How does an antibody grip a surface where greasy and charged side chains sit side by side? This site on a general stress protein from Bacillales combines hydrophobic strand residues with a short helix bearing aromatic, acidic and basic groups. A binder has to cover the nonpolar parts while offering partners to the polar groups it strips of water.

The target sequence is MVQGVKETQLQEKIVKALSGNPVCSFATIEGNKPKVRYMALFNDNLTIYLATNKKTHKVEELQKNPHVHILTGFDGKPSSVILQVEGTAKISQNESLKEKLWQDDFKQYFEGKQDPNYVIIEVTPSQIEYMNGEGQPEVWQG

The starting antibody Fv is VH: QVQLVQSGAEVKKPGASVKVSCKAFGYTFTEGAIHWVRQAPGQGLEWVGWIRPSDGKTNYAQKFQGRVTMTRDTSISTAYMELSRLRSDDTAVYYCARPELFLGAFHIWGQGTMVTVSS VL: DIQMTQSPSSVSASVGDRVTIACRASESIGLKLNWYQQRPGKAPQLLIYAAKNLASGVPSRFSGSGSGTDFTLTINSLQPEDFATYYCQQSYKFPYTFGGGTKLEIK

Predicted complex (target, then binder):
Amino acid sequence: MVQGVKETQLQEKIVKALSGNPVCSFATIEGNKPKVRYMALFNDNLTIYLATNKKTHKVEELQKNPHVHILTGFDGKPSSVILQVEGTAKISQNESLKEKLWQDDFKQYFEGKQDPNYVIIEVTPSQIEYMNGEGQPEVWQG
Amino acid sequence: QVQLVQSGAEVKKPGASVKVSCKAFGYTFTEGAIHWVRQAPGQGLEWVGWIRPSDGKTNYAQKFQGRVTMTRDTSISTAYMELSRLRSDDTAVYYCARPELFLGAFHIWGQGTMVTVSS
Amino acid sequence: DIQMTQSPSSVSASVGDRVTIACRASESIGLKLNWYQQRPGKAPQLLIYAAKNLASGVPSRFSGSGSGTDFTLTINSLQPEDFATYYCQQSYKFPYTFGGGTKLEIK
Repeated sequence: MVQGVKETQLQEKIVKALSGNPVCSFATIEGNKPKVRYMALFNDNLTIYLATNKKTHKVEELQKNPHVHILTGFDGKPSSVILQVEGTAKISQNESLKEKLWQDDFKQYFEGKQDPNYVIIEVTPSQIEYMNGEGQPEVWQG
Repeated sequence: QVQLVQSGAEVKKPGASVKVSCKAFGYTFTEGAIHWVRQAPGQGLEWVGWIRPSDGKTNYAQKFQGRVTMTRDTSISTAYMELSRLRSDDTAVYYCARPELFLGAFHIWGQGTMVTVSS
Repeated sequence: DIQMTQSPSSVSASVGDRVTIACRASESIGLKLNWYQQRPGKAPQLLIYAAKNLASGVPSRFSGSGSGTDFTLTINSLQPEDFATYYCQQSYKFPYTFGGGTKLEIK
């Protein structure tokens, strides 16, 4: 999705904020109730990736309801850049993506990059709200 | 509530072994590793190693290799750390801890188990 | 192994003061730096994860900054309950390693 100059500038600010915030609050729907947990965040442009174990309850629930929300950027300061990401998630076992995201400390969770339980949650944003404390939030639409 | 509860204090003589338990509550025990961290009186924190409960794989700091053995019993959601050939400088509080998944930050700690090694 | 050097080893300060604690890694660890508070007789408690993110329930007077090799924990407007020892810890690779600690004494 290529937009005008203003949308391109907002997208660049969002990508910078995502890359600078390697941790997020990740919300999923479990039955009719929301669930939230902290997750390590990786991005490629606006696409968000979260490593997880296939056998966790959140993976099971995402296959039933793919709607998710991500909050990131809070660091205890009023001027923090805060992102609110609304999107949909799918579970990926793509080998090149798993290899790209692999970190040494993942071996406490998985046998290796090829562990079938090592999966990636791929979040495609539909809307991103950018706040930096200097006025109204800016909204990117997917 | 996510919680780690450890066994009680131990007094041992040099040359003996000690086995500390760490029981997990409120989460799926096989999800991620249990780490062990120790702290000698008046000293800092020292990482001992981890055990992955799903398959029992371990990773030990080099200092403890050959003297530490970590095990688990998944039927009772319990991890164990055994330290053998104890010396007086093994006197410490031993903590089990669980990091947030993929973040490596220890959010959940056991209450600690004091192990005193004295003649 | 990645060595974590923490300074100062101790500091005495008054309620209301601003305190800064430094932590240096022997090689780049990106943003994989965590801070803990340990009160006497208690287990450590997570304050800051991934260099700058406040753990749940941590007051906003605490902040973290830095990346790569140099990191800082700051306490603005020190409170009596902040009497404790503070540790940094890298989670970039095993073995995980801790700084030597900073003991904060309230005057």

Every structure and every change in binding here is computationally predicted, not measured. Antibody residues carry H: or L: for the heavy or light chain, numbered sequentially along each, and target residues have no prefix. Each variant is compared with the template, the best design so far.

Q: H:Leu101, in CDR-H3, rests against Tyr109. What happens when H:Leu101Gly removes its side chain?

A: The variant scores level with the template, which is retained. The glycine only grazes Tyr38, Met39 and Ala40, so the leucine's contact appears to bring little net benefit.

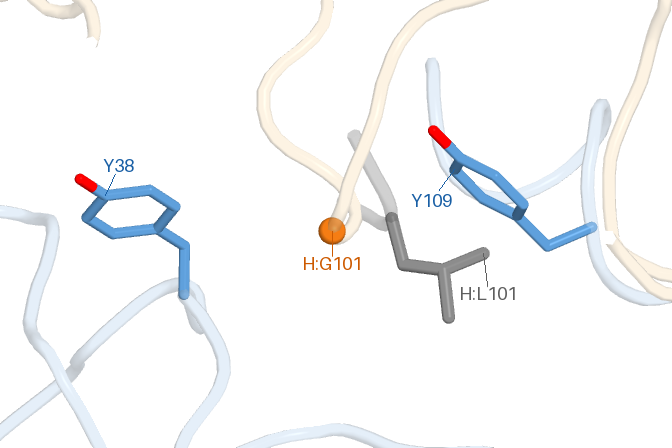
H:Leu101Gly is shown with Tyr38 and Tyr109, with the old side chain in gray, the new residue in orange and target residues in blue. Only one of the repeated predictions is pictured each time, with dashes for its possible hydrogen bonds; a bond that most other predictions lack is treated as absent in the text.

Q: H:Arg52, in CDR-H2, hydrogen-bonds to the backbone of Lys107 and Phe110 and lies against Gln108, Tyr109 and Glu111. How does H:Arg52Tyr fare?

A: It is strongly disfavored by the calculation and is dropped. The tyrosine cannot be placed reliably. Its single hydroxyl is probably no substitute for a guanidinium group, which can donate hydrogen bonds to several backbone carbonyls at once.

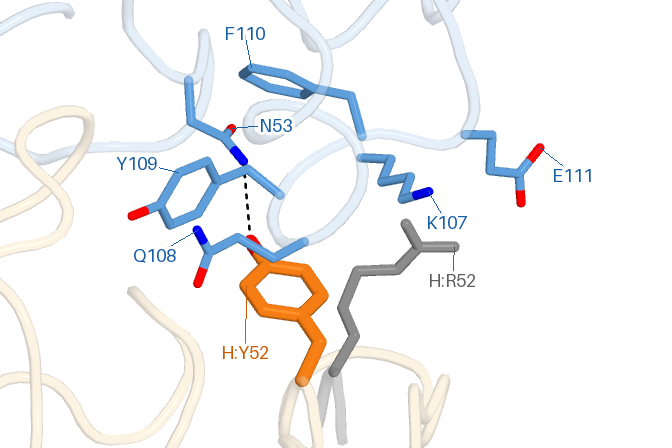
H:Arg52Tyr is shown with Asn53 and the stretch from Lys107 to Glu111.

Q: L:Leu31, in CDR-L1, sits on Pro22. What does L:Leu31Phe do?

A: It scores above the template and takes its place. The phenylalanine keeps the Pro22 contact and also reaches Gly20. A flat aromatic face likely suits the proline ring and the exposed backbone of this glycine.

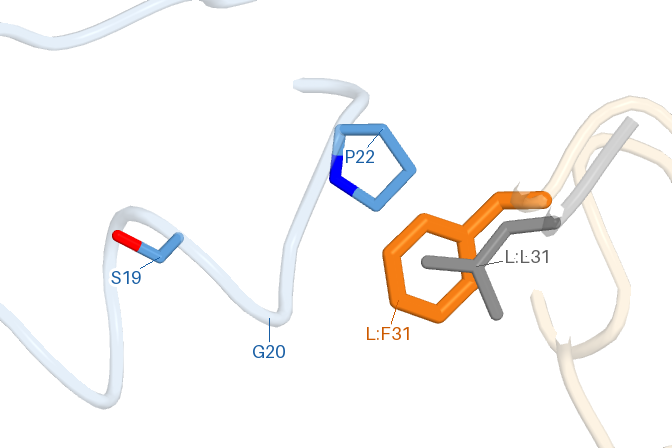
L:Leu31Phe is shown with Ser19, Gly20 and Pro22.

Q: H:Pro53, in CDR-H2, has no lasting target contact, while H:Leu101 leans on Tyr109. What comes of H:Pro53Thr + H:Leu101Thr?

A: The calculation favors the pair, and both edits enter the template. H:Thr53 stays off the target and H:Thr101 only brushes Tyr109. The contacts do not explain the gain, and neither edit can be credited alone.

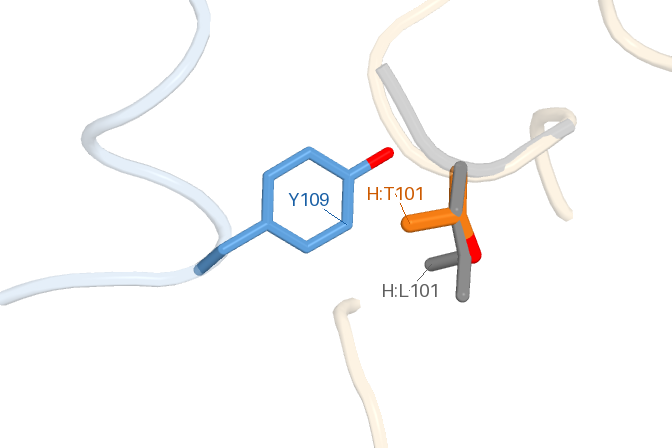
H:Leu101Thr is shown beside Tyr109.

Q: H:Phe102, in CDR-H3, nestles among Ala51, Thr52, Phe106, Tyr109 and Phe110, and its backbone hydrogen-bonds to Tyr109. Where does H:Phe102Trp rank?

A: It scores about the same, so the phenylalanine stays. Tryptophan meets the same residues without the backbone bond, and H:Ala33 settles against Gln108. The pocket seems to accept a larger ring without rewarding it.

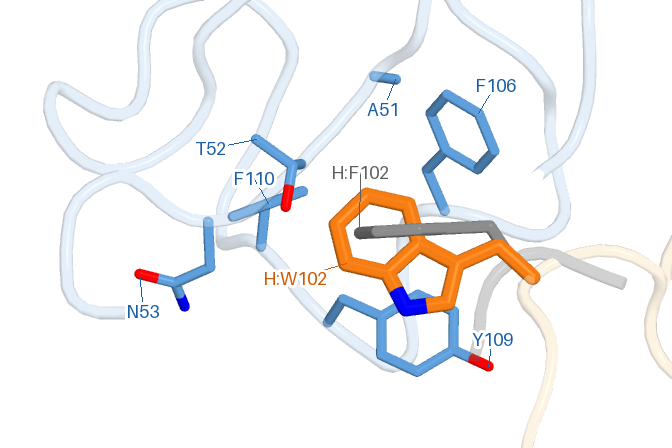
H:Phe102Trp is shown among Ala51, Thr52, Phe106, Tyr109 and Phe110.

Q: H:Ala33, in CDR-H1, just reaches Gln108, and L:Phe31 covers Pro22. What follows from enlarging both with H:Ala33Leu + L:Phe31Trp?

A: The variant scores far below the template and is set aside. The tryptophan still covers Pro22, and the leucine presses on Gln108 and Tyr109. However, H:Arg52 loses its packing against Gln108, and L:Asn53 leaves Val23. The leucine may crowd the arginine, though either edit could be responsible.

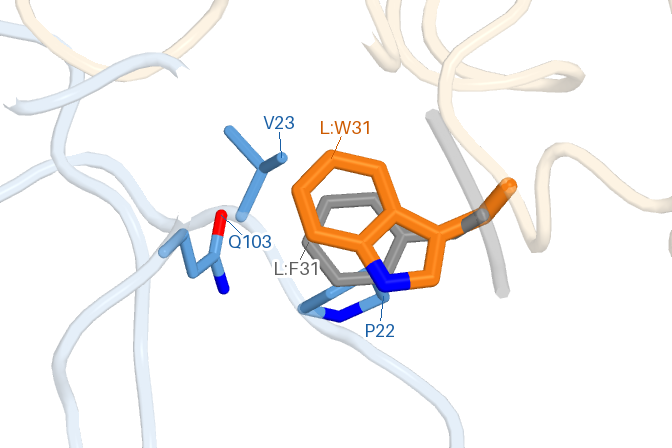
L:Phe31Trp is shown with Pro22, Val23 and Gln103.

Q: H:Phe102 occupies its pocket, and neighboring H:Leu103 lies on Val23 and Ala40. What is the effect of H:Phe102Tyr + H:Leu103Ala?

A: This pair is disfavored and is not kept. The tyrosine only skims Ala40, Asp105 and Tyr109, and the alanine hardly reaches Val23 and Asp105. A hydroxyl may be costly to bury in the pocket, and alanine offers less hydrophobic surface, but the two effects cannot be separated here.

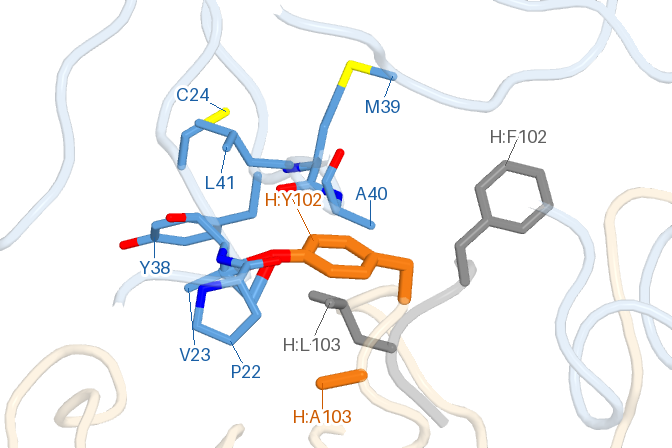
H:Phe102Tyr + H:Leu103Ala is shown with Pro22, Val23, Tyr38, Met39 and Ala40.

Q: H:Thr101 lightly touches Tyr109, one of the aromatic residues around H:Phe102. How does the calculation judge H:Thr101Glu + H:Phe102Gly?

A: The variant scores below the template, which stands. The glutamate gains a hydrogen bond to Thr52 and a salt bridge with Lys58, and the glycine keeps the backbone bond to Tyr109. These polar contacts apparently fail to make up for the missing ring.

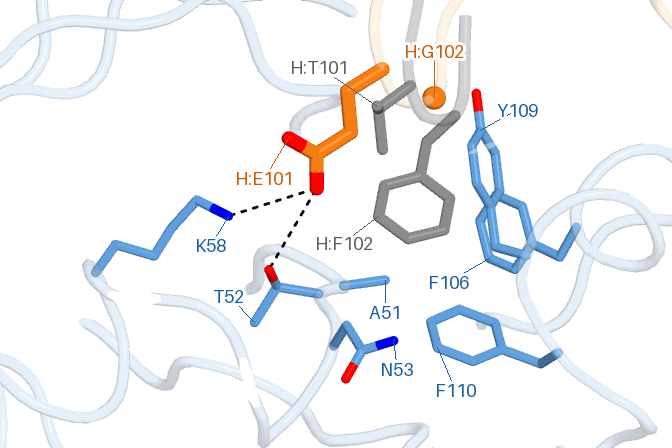
H:Thr101Glu + H:Phe102Gly is shown with Thr52, Lys58, Phe106, Tyr109 and Phe110.

Q: H:Pro99, in CDR-H3, grazes Gln108 and Tyr109. L:Phe94, in CDR-L3, lies against Asp105, Lys107 and Gln108 and makes a backbone hydrogen bond to Asp104. What happens with H:Pro99Arg + L:Phe94Trp?

A: The calculation strongly disfavors it, and neither edit is kept. No dependable bound arrangement emerges, so contacts cannot explain the loss. Two larger side chains may simply not fit beside the helix.

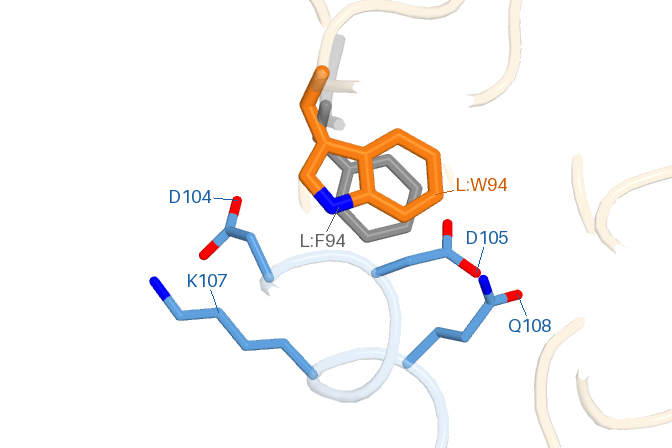
L:Phe94Trp is shown with Asp104, Asp105, Lys107 and Gln108.

Q: H:Gly104, in CDR-H3, sits at the edge of Asp105, which L:Phe94 also contacts. How about H:Gly104Glu + L:Phe94Trp?

A: It scores far below the template and is discarded. The glutamate puts a negative charge against Asp105, the tryptophan retains only the Asp105 contact, and L:Tyr96 loses its hydrogen bond to Gln108. Charge repulsion is a plausible cause, but the tryptophan, present in both this variant and the previous one, is also suspect.

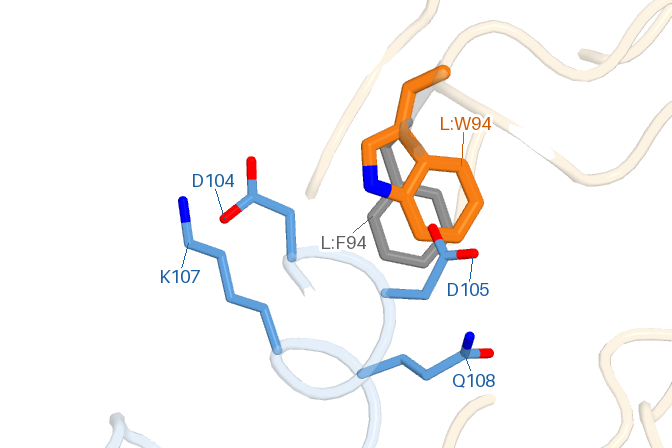
L:Phe94Trp is shown in this variant with Asp104, Asp105, Lys107 and Gln108.

Q: L:Asn53, in CDR-L2, touches Val23, and L:Tyr96, in CDR-L3, hydrogen-bonds to Asp105 and Gln108. What results from L:Asn53Val + L:Tyr96Arg?

A: The calculation has no clear preference, and the template is unchanged. Valine keeps the Val23 contact. Arginine trades the tyrosine's hydrogen bonds for a salt bridge with Asp105, while L:Lys32 gives up its own bridge to that residue and bonds to Gln103. One cation seems merely to replace another.

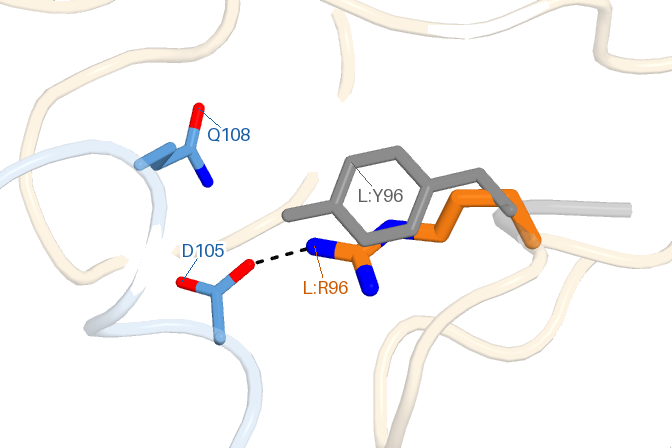
L:Tyr96Arg is shown with Asp105 and Gln108.

Q: The ring of H:Phe102 lies against Phe106, Tyr109 and Phe110. What does H:Phe102Ser do on its own?

A: It is disfavored, and phenylalanine remains. Serine makes only glancing contact with Ala40, Asp105, Phe106 and Tyr109. Together with the neutral result for tryptophan, this single edit suggests that the pocket needs a large, mostly nonpolar occupant.

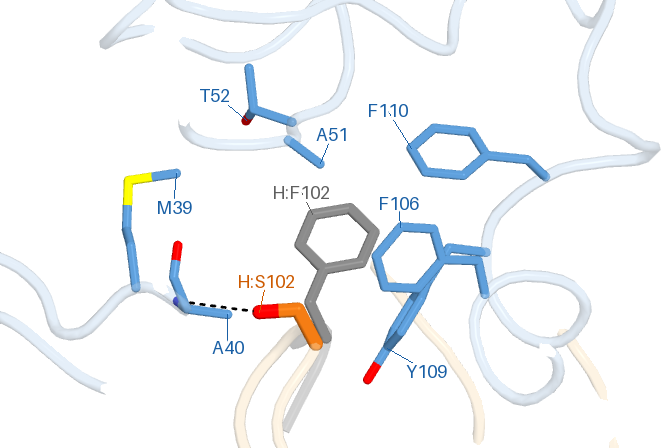
H:Phe102Ser is shown with Ala40, Ala51, Thr52, Phe106, Tyr109 and Phe110.

Q: In CDR-L3, L:Tyr92 brushes Asp104 and Asp105, and L:Lys93 rests on Asp104. Where does L:Tyr92Phe + L:Lys93Thr land?

A: It scores on a par with the template and is not adopted. Phenylalanine is as peripheral as the tyrosine, and threonine adds a hydrogen bond to Asp104. That bond may only offset the loss of a positive charge near the aspartates.

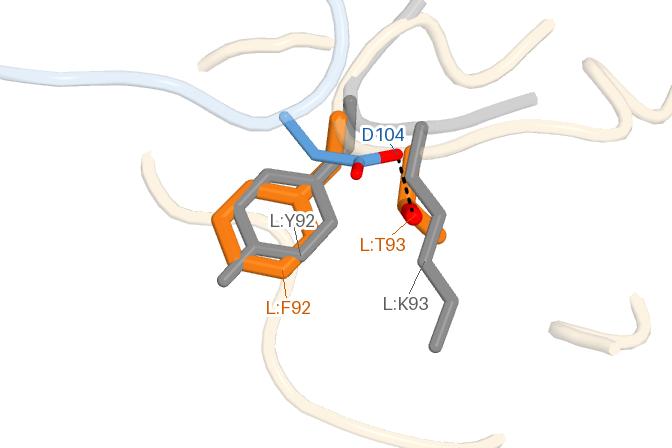
L:Tyr92Phe + L:Lys93Thr is shown beside Asp104.

Q: H:Pro99 makes faint contact with Gln108 and Tyr109, as does L:Ser91, in CDR-L3, with Asp105. How does H:Pro99Leu + L:Ser91Arg compare?

A: It is heavily disfavored, and the template holds. The leucine's contacts stay faint and the arginine forms a salt bridge with Asp105, but H:Phe102 shifts toward Met39 and away from Thr52, Tyr109 and Phe110. Unseating that ring probably outweighs the bridge. The proline may shape CDR-H3, which would fit both variants that replace it, though neither isolates it.

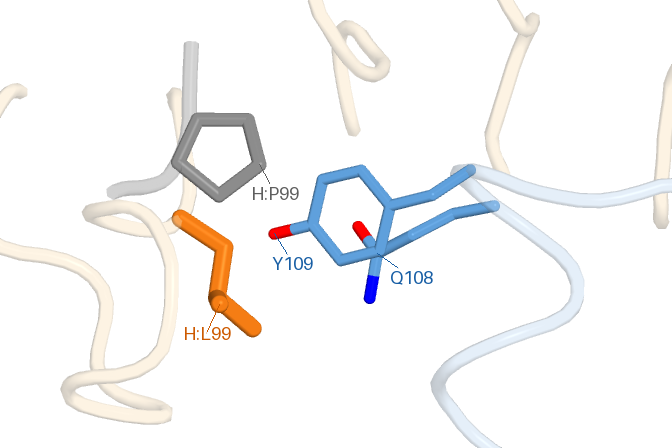
H:Pro99Leu is shown with Gln108 and Tyr109.

Q: H:Trp50, in CDR-H2, lies across Lys107 and Gln108. What is the verdict on H:Trp50Lys?

A: It scores far below the template and is rejected. The model yields no trustworthy placement for the lysine. The edit likely removes a broad platform for the helix while bringing a positive charge near Lys107.

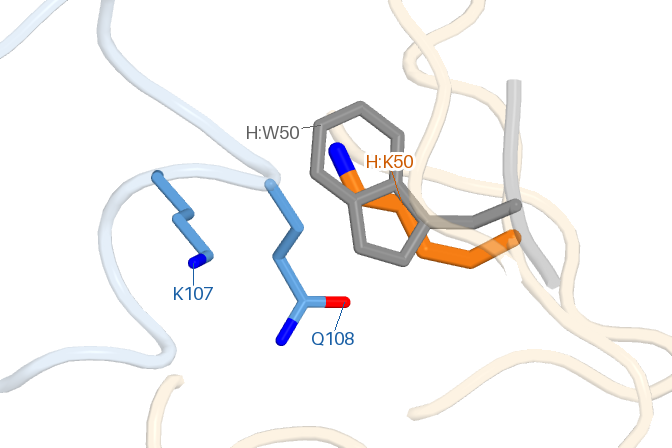
H:Trp50Lys is shown with Lys107 and Gln108.

Q: H:Gly32, in CDR-H1, scarcely meets Gln108 and Tyr109, and H:Ala105, in CDR-H3, has no persistent target contact. What does H:Gly32Pro + H:Ala105Gly bring?

A: The calculation favors it, and it becomes the template. Neither new residue holds a contact with the target. Elsewhere, H:Leu103 moves from Ala40 to Met39, L:Lys52 settles against Asn21, and L:Tyr96 loses its bond to Asp105. L:Lys32 bonds to Gln103, but it does so in several disfavored variants too. The benefit may come indirectly through loop shape, from either edit or both.

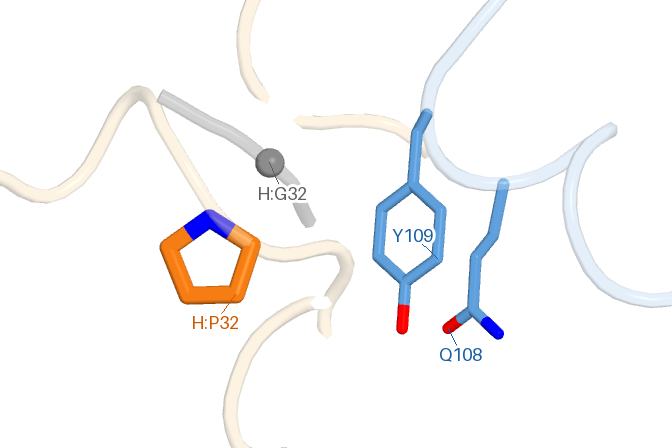
H:Gly32Pro is shown with Gln108 and Tyr109.

The best design overall carries H:Gly32Pro + H:Pro53Thr + H:Leu101Thr + H:Ala105Gly + L:Leu31Phe. It scores far above the start in predicted binding, and its interface is modelled with confidence.

Its sequence is VH: QVQLVQSGAEVKKPGASVKVSCKAFGYTFTEPAIHWVRQAPGQGLEWVGWIRTSDGKTNYAQKFQGRVTMTRDTSISTAYMELSRLRSDDTAVYYCARPETFLGGFHIWGQGTMVTVSS VL: DIQMTQSPSSVSASVGDRVTIACRASESIGFKLNWYQQRPGKAPQLLIYAAKNLASGVPSRFSGSGSGTDFTLTINSLQPEDFATYYCQQSYKFPYTFGGGTKLEIK

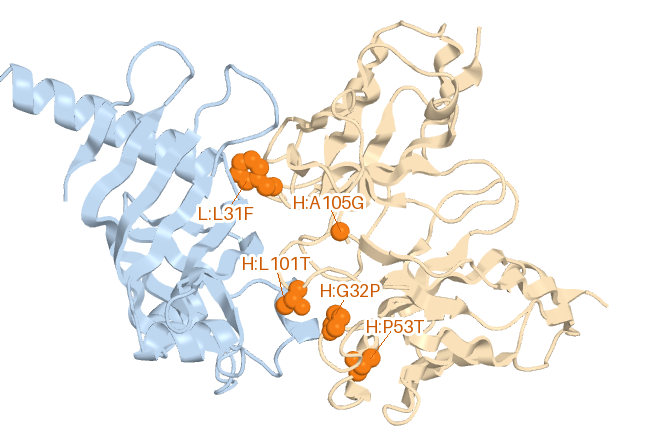
The final complex is shown with the target in pale blue, the binder in pale orange and the side chains that differ from the start as orange spheres.

What, then, does this target want? The predictions favor a large, mostly nonpolar ring at H:102, phenylalanine or tryptophan, set against Phe106, Tyr109 and Phe110. They depend most sharply on H:Trp50 as a platform for Lys107 and Gln108, and on H:Arg52 as a hydrogen-bond donor to the nearby backbone. Over Gly20 and Pro22, they prefer phenylalanine to leucine at L:31. In the final model, H:Leu103 covers the hydrophobic strands, H:His35 and L:Tyr96 hydrogen-bond to Gln108, L:Phe94 lies along the helix, and L:Lys32 pairs with Asp105.

The predictions disfavor small residues at H:102, even when new polar contacts form alongside. With less certainty, because the edits come in pairs, they also argue against an acid facing Asp105, replacement of H:Pro99, and extra bulk at H:33 or L:94. No variant with a new salt bridge comes out ahead, whereas some paired changes to loop residues with little direct contact do, while leaving the main anchors in place.